# Variants of a minibinder against a RidA family protein

The target was a RidA family protein: MTSDAVRRVQSGSPWEEAFGFARAVAAGDRVVVGGTTSFKGSVLYGEGDPYEQARVAFDTALEAIAEFGLGAESVIRTRLFLAHARDVDAVGRAHKEIFDQVRPVTTFVVVTGFVDPRILVEAELEAYRGAVDS

The starting minibinder had this sequence: NDGLTLPQKYDRFRRRLKARLLKLIKKLSKKELMKVIMEGILDFYAENGASTNGDIMDGFFNQFMDFVEANQ

All structures and effects on binding described here were computed, and none was tested by experiment.

1. With methionine in place of the binder's Gln63, predicted binding remained about that of the starting design. Both side chains, on helix 3, lay against the target's Ser42, which suggested that this contact did not need an amide. The starting design was retained.

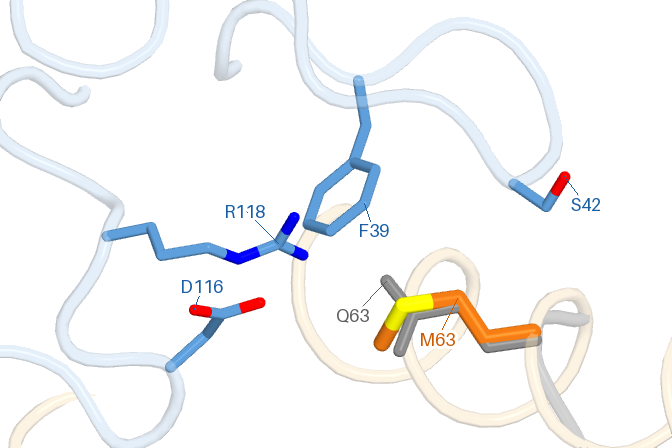
Methionine (orange) in place of the binder's Gln63 (gray), with target residues Phe39, Ser42, Asp116 and Arg118 in blue. Each close-up shows one of several predicted models, with close polar atoms joined by dashes; the text counts only contacts that most of the models share.

2. Serine in place of Asn53, in the loop before the binder's helix 3, seemed to enhance predicted affinity. Asparagine had made hydrogen bonds and packing contacts with the target's Glu122 and Gly35 backbone, whereas serine kept only the bond to Glu122. A short hydroxyl side chain may have met the carboxylate with less crowding. The swap was carried forward.

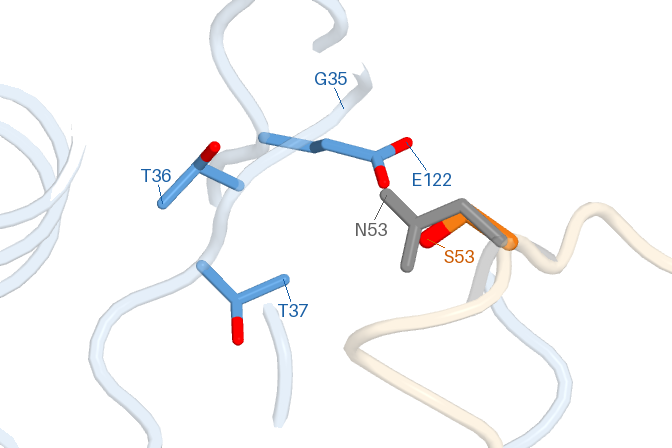
Serine in place of Asn53, with the target's Gly35, Thr36, Thr37 and Glu122.

3. The variant with aspartate in place of Gly54, early in helix 3, was predicted to bind less tightly than the best design so far. Glycine had only grazed the target's Trp15 and Phe21. Aspartate reached Phe21 and hydrogen-bonded to target Ser13, while the binder's Asp58 lost that bond. It also pressed against target Glu16, where like charges probably repelled. Glycine stayed.

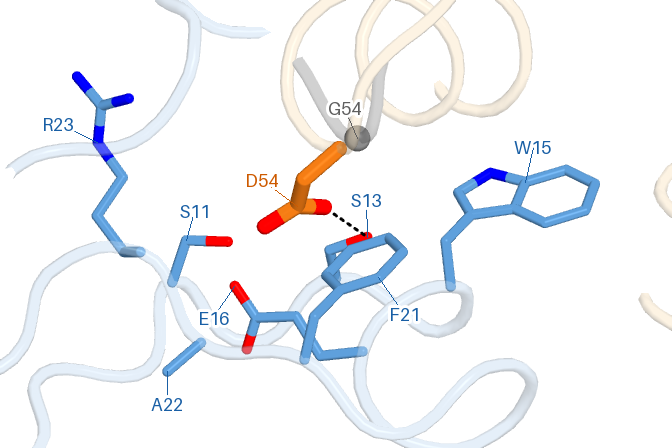
Aspartate in place of Gly54, with target residues including Ser13, Trp15, Glu16 and Phe21.

4. With tyrosine in place of Phe44, on helix 2, the binder was expected to bind more tightly. The ring still rested on the target's Val115, and the added hydroxyl formed a hydrogen bond to that residue's backbone, a likely source of the gain. The binder's Phe60 also came into contact with target Asp116. The swap was kept.

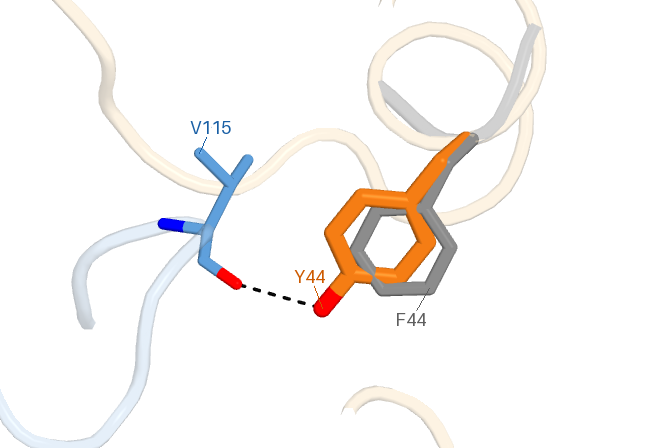
Tyrosine in place of Phe44, with the target's Val115.

5. Incorporating phenylalanine in place of Tyr10, on the binder's helix 1, scarcely altered computed affinity. Hydrogen bonds to the target's Asp116 and Arg118 disappeared, but the ring lay against both residues and Pro117. The binder's Gln63 gained a bond to Arg118, perhaps in compensation. Tyrosine was retained.

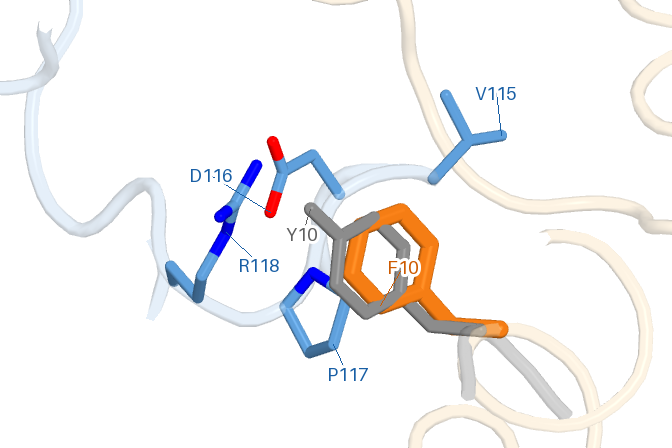
Phenylalanine in place of Tyr10, with the target's Val115, Asp116, Pro117 and Arg118.

6. Isoleucine in place of Phe60, on the binder's helix 3, seemed to help predicted binding. Phenylalanine had touched the target's Val115 and Asp116, and isoleucine touched only Asp116. Hydrogen bonds from binder Tyr10 to target Arg118 and from binder Asn62 to the target's Gly41 backbone were also lost. These contacts did not explain the gain, although an aliphatic side chain may have fitted more easily than a ring. The swap was adopted.

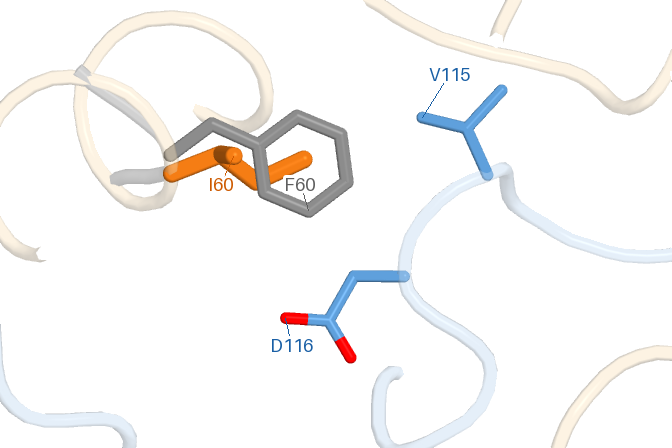
Isoleucine in place of Phe60, with the target's Val115 and Asp116.

7. The variant with leucine in place of Ile60 was modeled as binding about as tightly as the best design so far. Either isomer met the target's Asp116, so the point of branching appeared to matter little. Isoleucine remained.

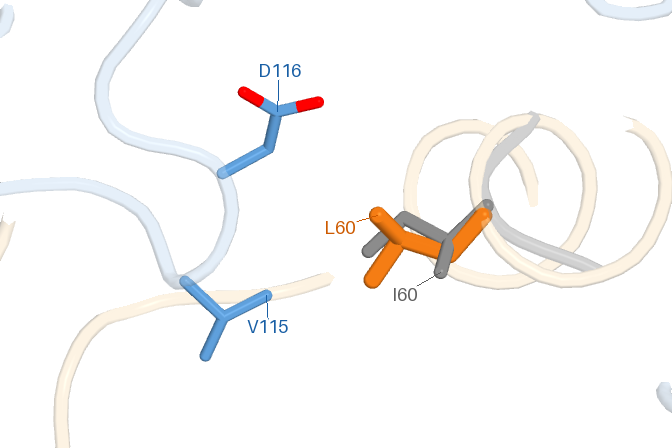
Leucine in place of Ile60, with the target's Val115 and Asp116.

8. With tryptophan in place of Ile56, on helix 3, the binder was expected to bind far less tightly. Isoleucine had nestled among the target's Thr37, Phe114 and Ile119, while tryptophan met Val115 and Ile119. In the binder's loop, Ser51 lost its hydrogen bond to the target's Gly113 backbone, and Thr52 lost contact with Val115. The indole was probably too large for the site and disturbed the neighboring loop. The swap was dropped.

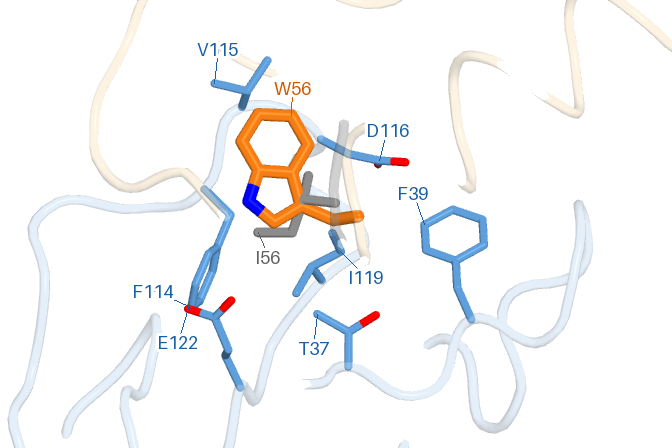
Tryptophan in place of Ile56, with target residues including Thr37, Phe114, Val115 and Ile119.

9. Introducing methionine in place of Phe61, on the binder's helix 3, had little effect on predicted affinity. The ring had leaned on the target's Pro14, whereas methionine merely brushed Pro14 and Trp15. A new contact between binder Met34 and Pro14 may have offset the loss. Phenylalanine was kept.

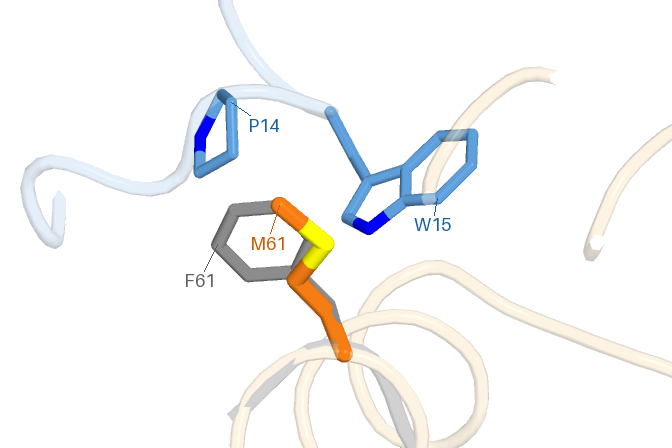
Methionine in place of Phe61, with the target's Pro14 and Trp15.

10. For isoleucine in place of Val68, computed binding stayed level with the best design so far. Neither residue, late in the binder's helix 3, made lasting contact with the target. The swap was not carried forward.

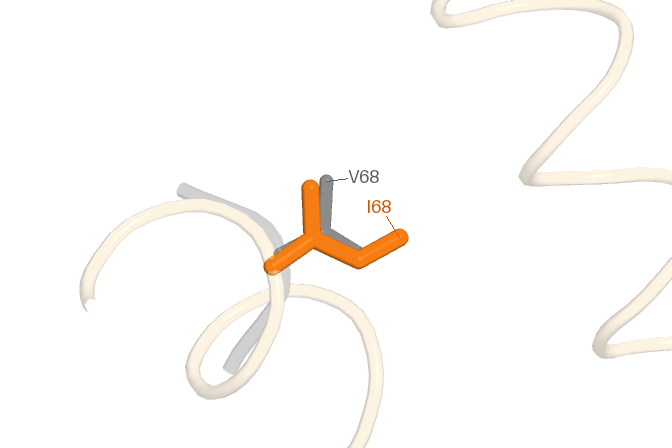
Isoleucine in place of Val68, with no target residue near enough to be drawn.

11. Histidine in place of Asp58, on the binder's helix 3, seemed to leave predicted affinity intact. Aspartate had hydrogen-bonded to the target's Ser13 but sat near the negative charge of Glu16. Histidine simply rested against Ser13, so the lost bond and the relieved repulsion may have canceled. Aspartate stayed.

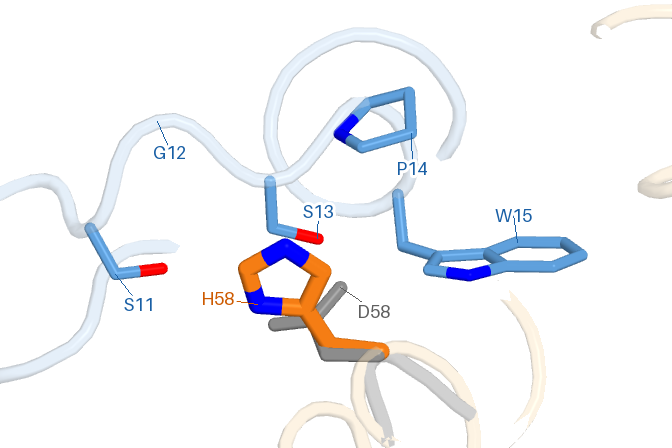
Histidine in place of Asp58, with the target's Ser11 through Trp15.

12. The variant with tryptophan in place of Gly59, on helix 3, was predicted to bind far less tightly than the best design so far. Glycine had skimmed the target's Phe39, Gly41 and Ser42. The variant could not be placed reliably on the target, so its contacts were unknown, but a lack of room beside this target loop was a plausible cause. Glycine was retained.

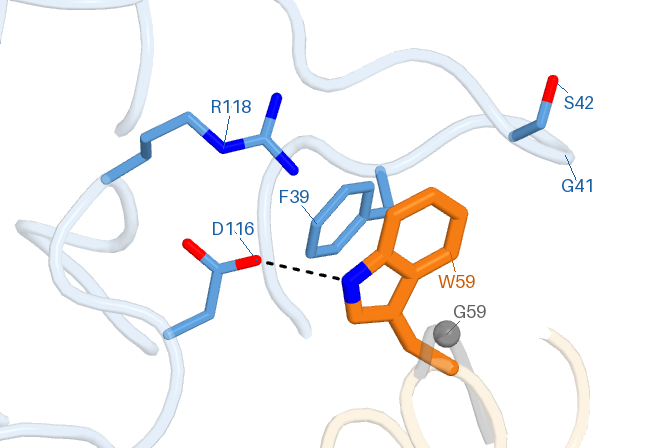
Tryptophan in place of Gly59, with the target's Phe39, Gly41, Ser42, Asp116 and Arg118.

13. With threonine in place of Gly59, the binder was expected to bind much less tightly. Threonine pressed on the target's Phe39, which glycine had only skimmed, and other contacts shifted. Binder Tyr44 lost its bond to the target's Val115 backbone, binder Ile60 traded target Asp116 for Val115, and binder Asn62 left target Gly41. Despite a new bond from binder Asp58 to target Ser11, even this modest side chain apparently unsettled the fit. Glycine again stayed.

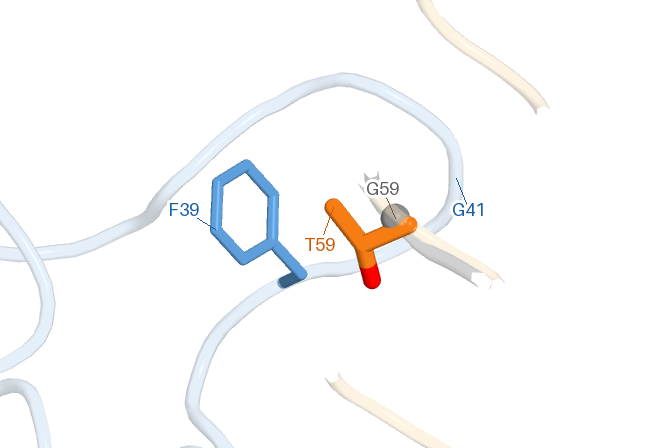
Threonine in place of Gly59, with the target's Phe39 and Gly41.

14. Incorporating isoleucine in place of Tyr45, on the binder's helix 2, boosted predicted affinity. Both residues lay against the target's Val115, and binder Met57 gained a contact with target Phe19. A compact nonpolar side chain may have matched the valine better and let nearby residues settle. The swap was kept.

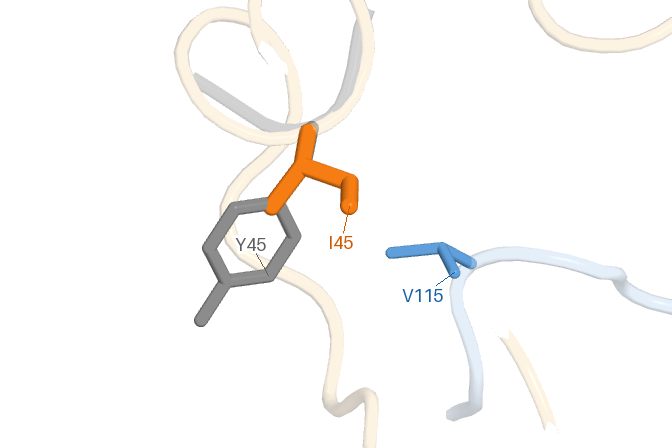
Isoleucine in place of Tyr45, with the target's Val115.

15. Asparagine in place of Asp2 seemed to do little to modeled binding. This position, in the binder's N-terminal loop, did not consistently touch the target with or without its charge. Aspartate remained.

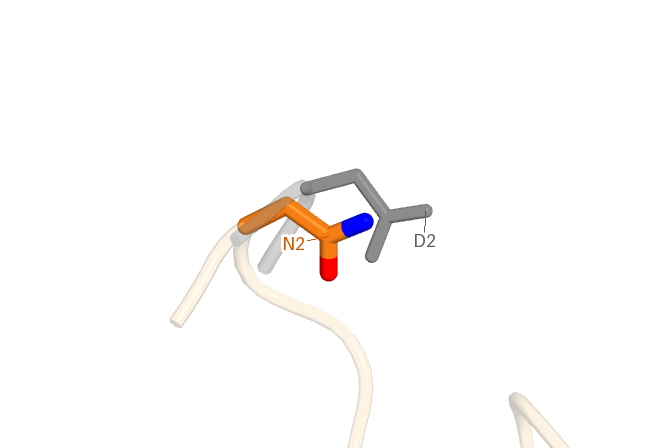
Asparagine in place of Asp2, with no target residue near enough to be drawn.

16. For glutamate in place of the binder's Gln63, predicted binding was about that of the best design so far. Glutamate still touched the target's Ser42 but gave up the hydrogen bond that glutamine now made to its backbone. It formed a salt bridge with target Arg118 while approaching the like-charged Asp116, and these effects probably balanced. Glutamine was retained.

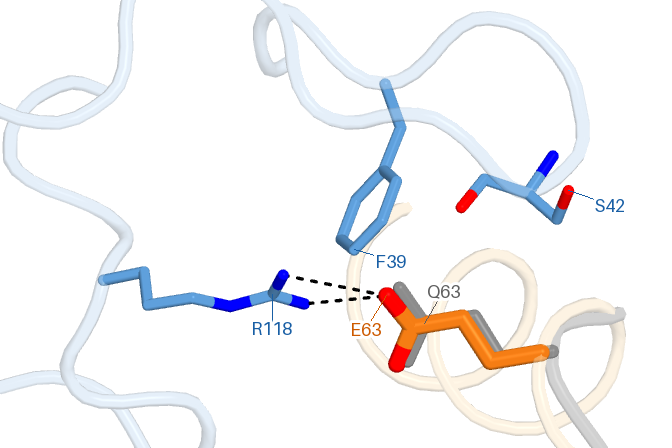
Glutamate in place of Gln63, with the target's Phe39, Ser42 and Arg118.

The best design overall combined Tyr44, Ile45, Ser53 and Ile60. It was predicted to bind far better than the starting design, and its interface was modeled with confidence.

Its sequence was: NDGLTLPQKYDRFRRRLKARLLKLIKKLSKKELMKVIMEGILDYIAENGASTSGDIMDGIFNQFMDFVEANQ

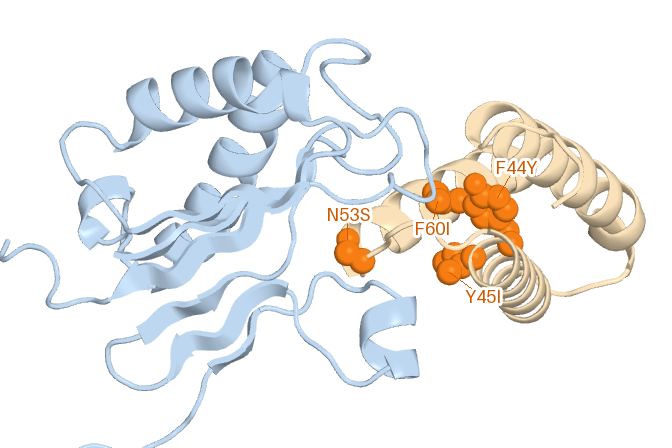
The whole final complex, with the target in pale blue, the binder in pale orange and the side chains that differ from the start as orange spheres.

The predictions favored a binder that closely enclosed the target's loop from Gly113 to Ile119. Binder Ser51 paired backbone to backbone with this loop, Ile56 fitted against it, and Leu6, Pro7 and Tyr10 covered the target's Pro117. On the binder, the preferred side chains were a tyrosine at 44 to reach the target's Val115 backbone, a compact hydrophobic residue at 45, and isoleucine or leucine at 60. Either tyrosine or phenylalanine served at 10.

Elsewhere, the binder's Met38, Ile41, Leu42 and Met57 gathered around target Trp15, and binder Asp55 bonded to target Arg23 and Thr37, although these positions were never varied. At binder position 53, the models preferred a small hydroxyl directed at target Glu122. The swaps tried at binder positions 2, 58, 61, 63 and 68 made little predicted difference.

The predictions disfavored an acid at binder position 54 beside target Glu16, a bulky ring at 56, and either replacement tried for Gly59. Overall, they appeared to reward side chains sized to the available space more than added contacts.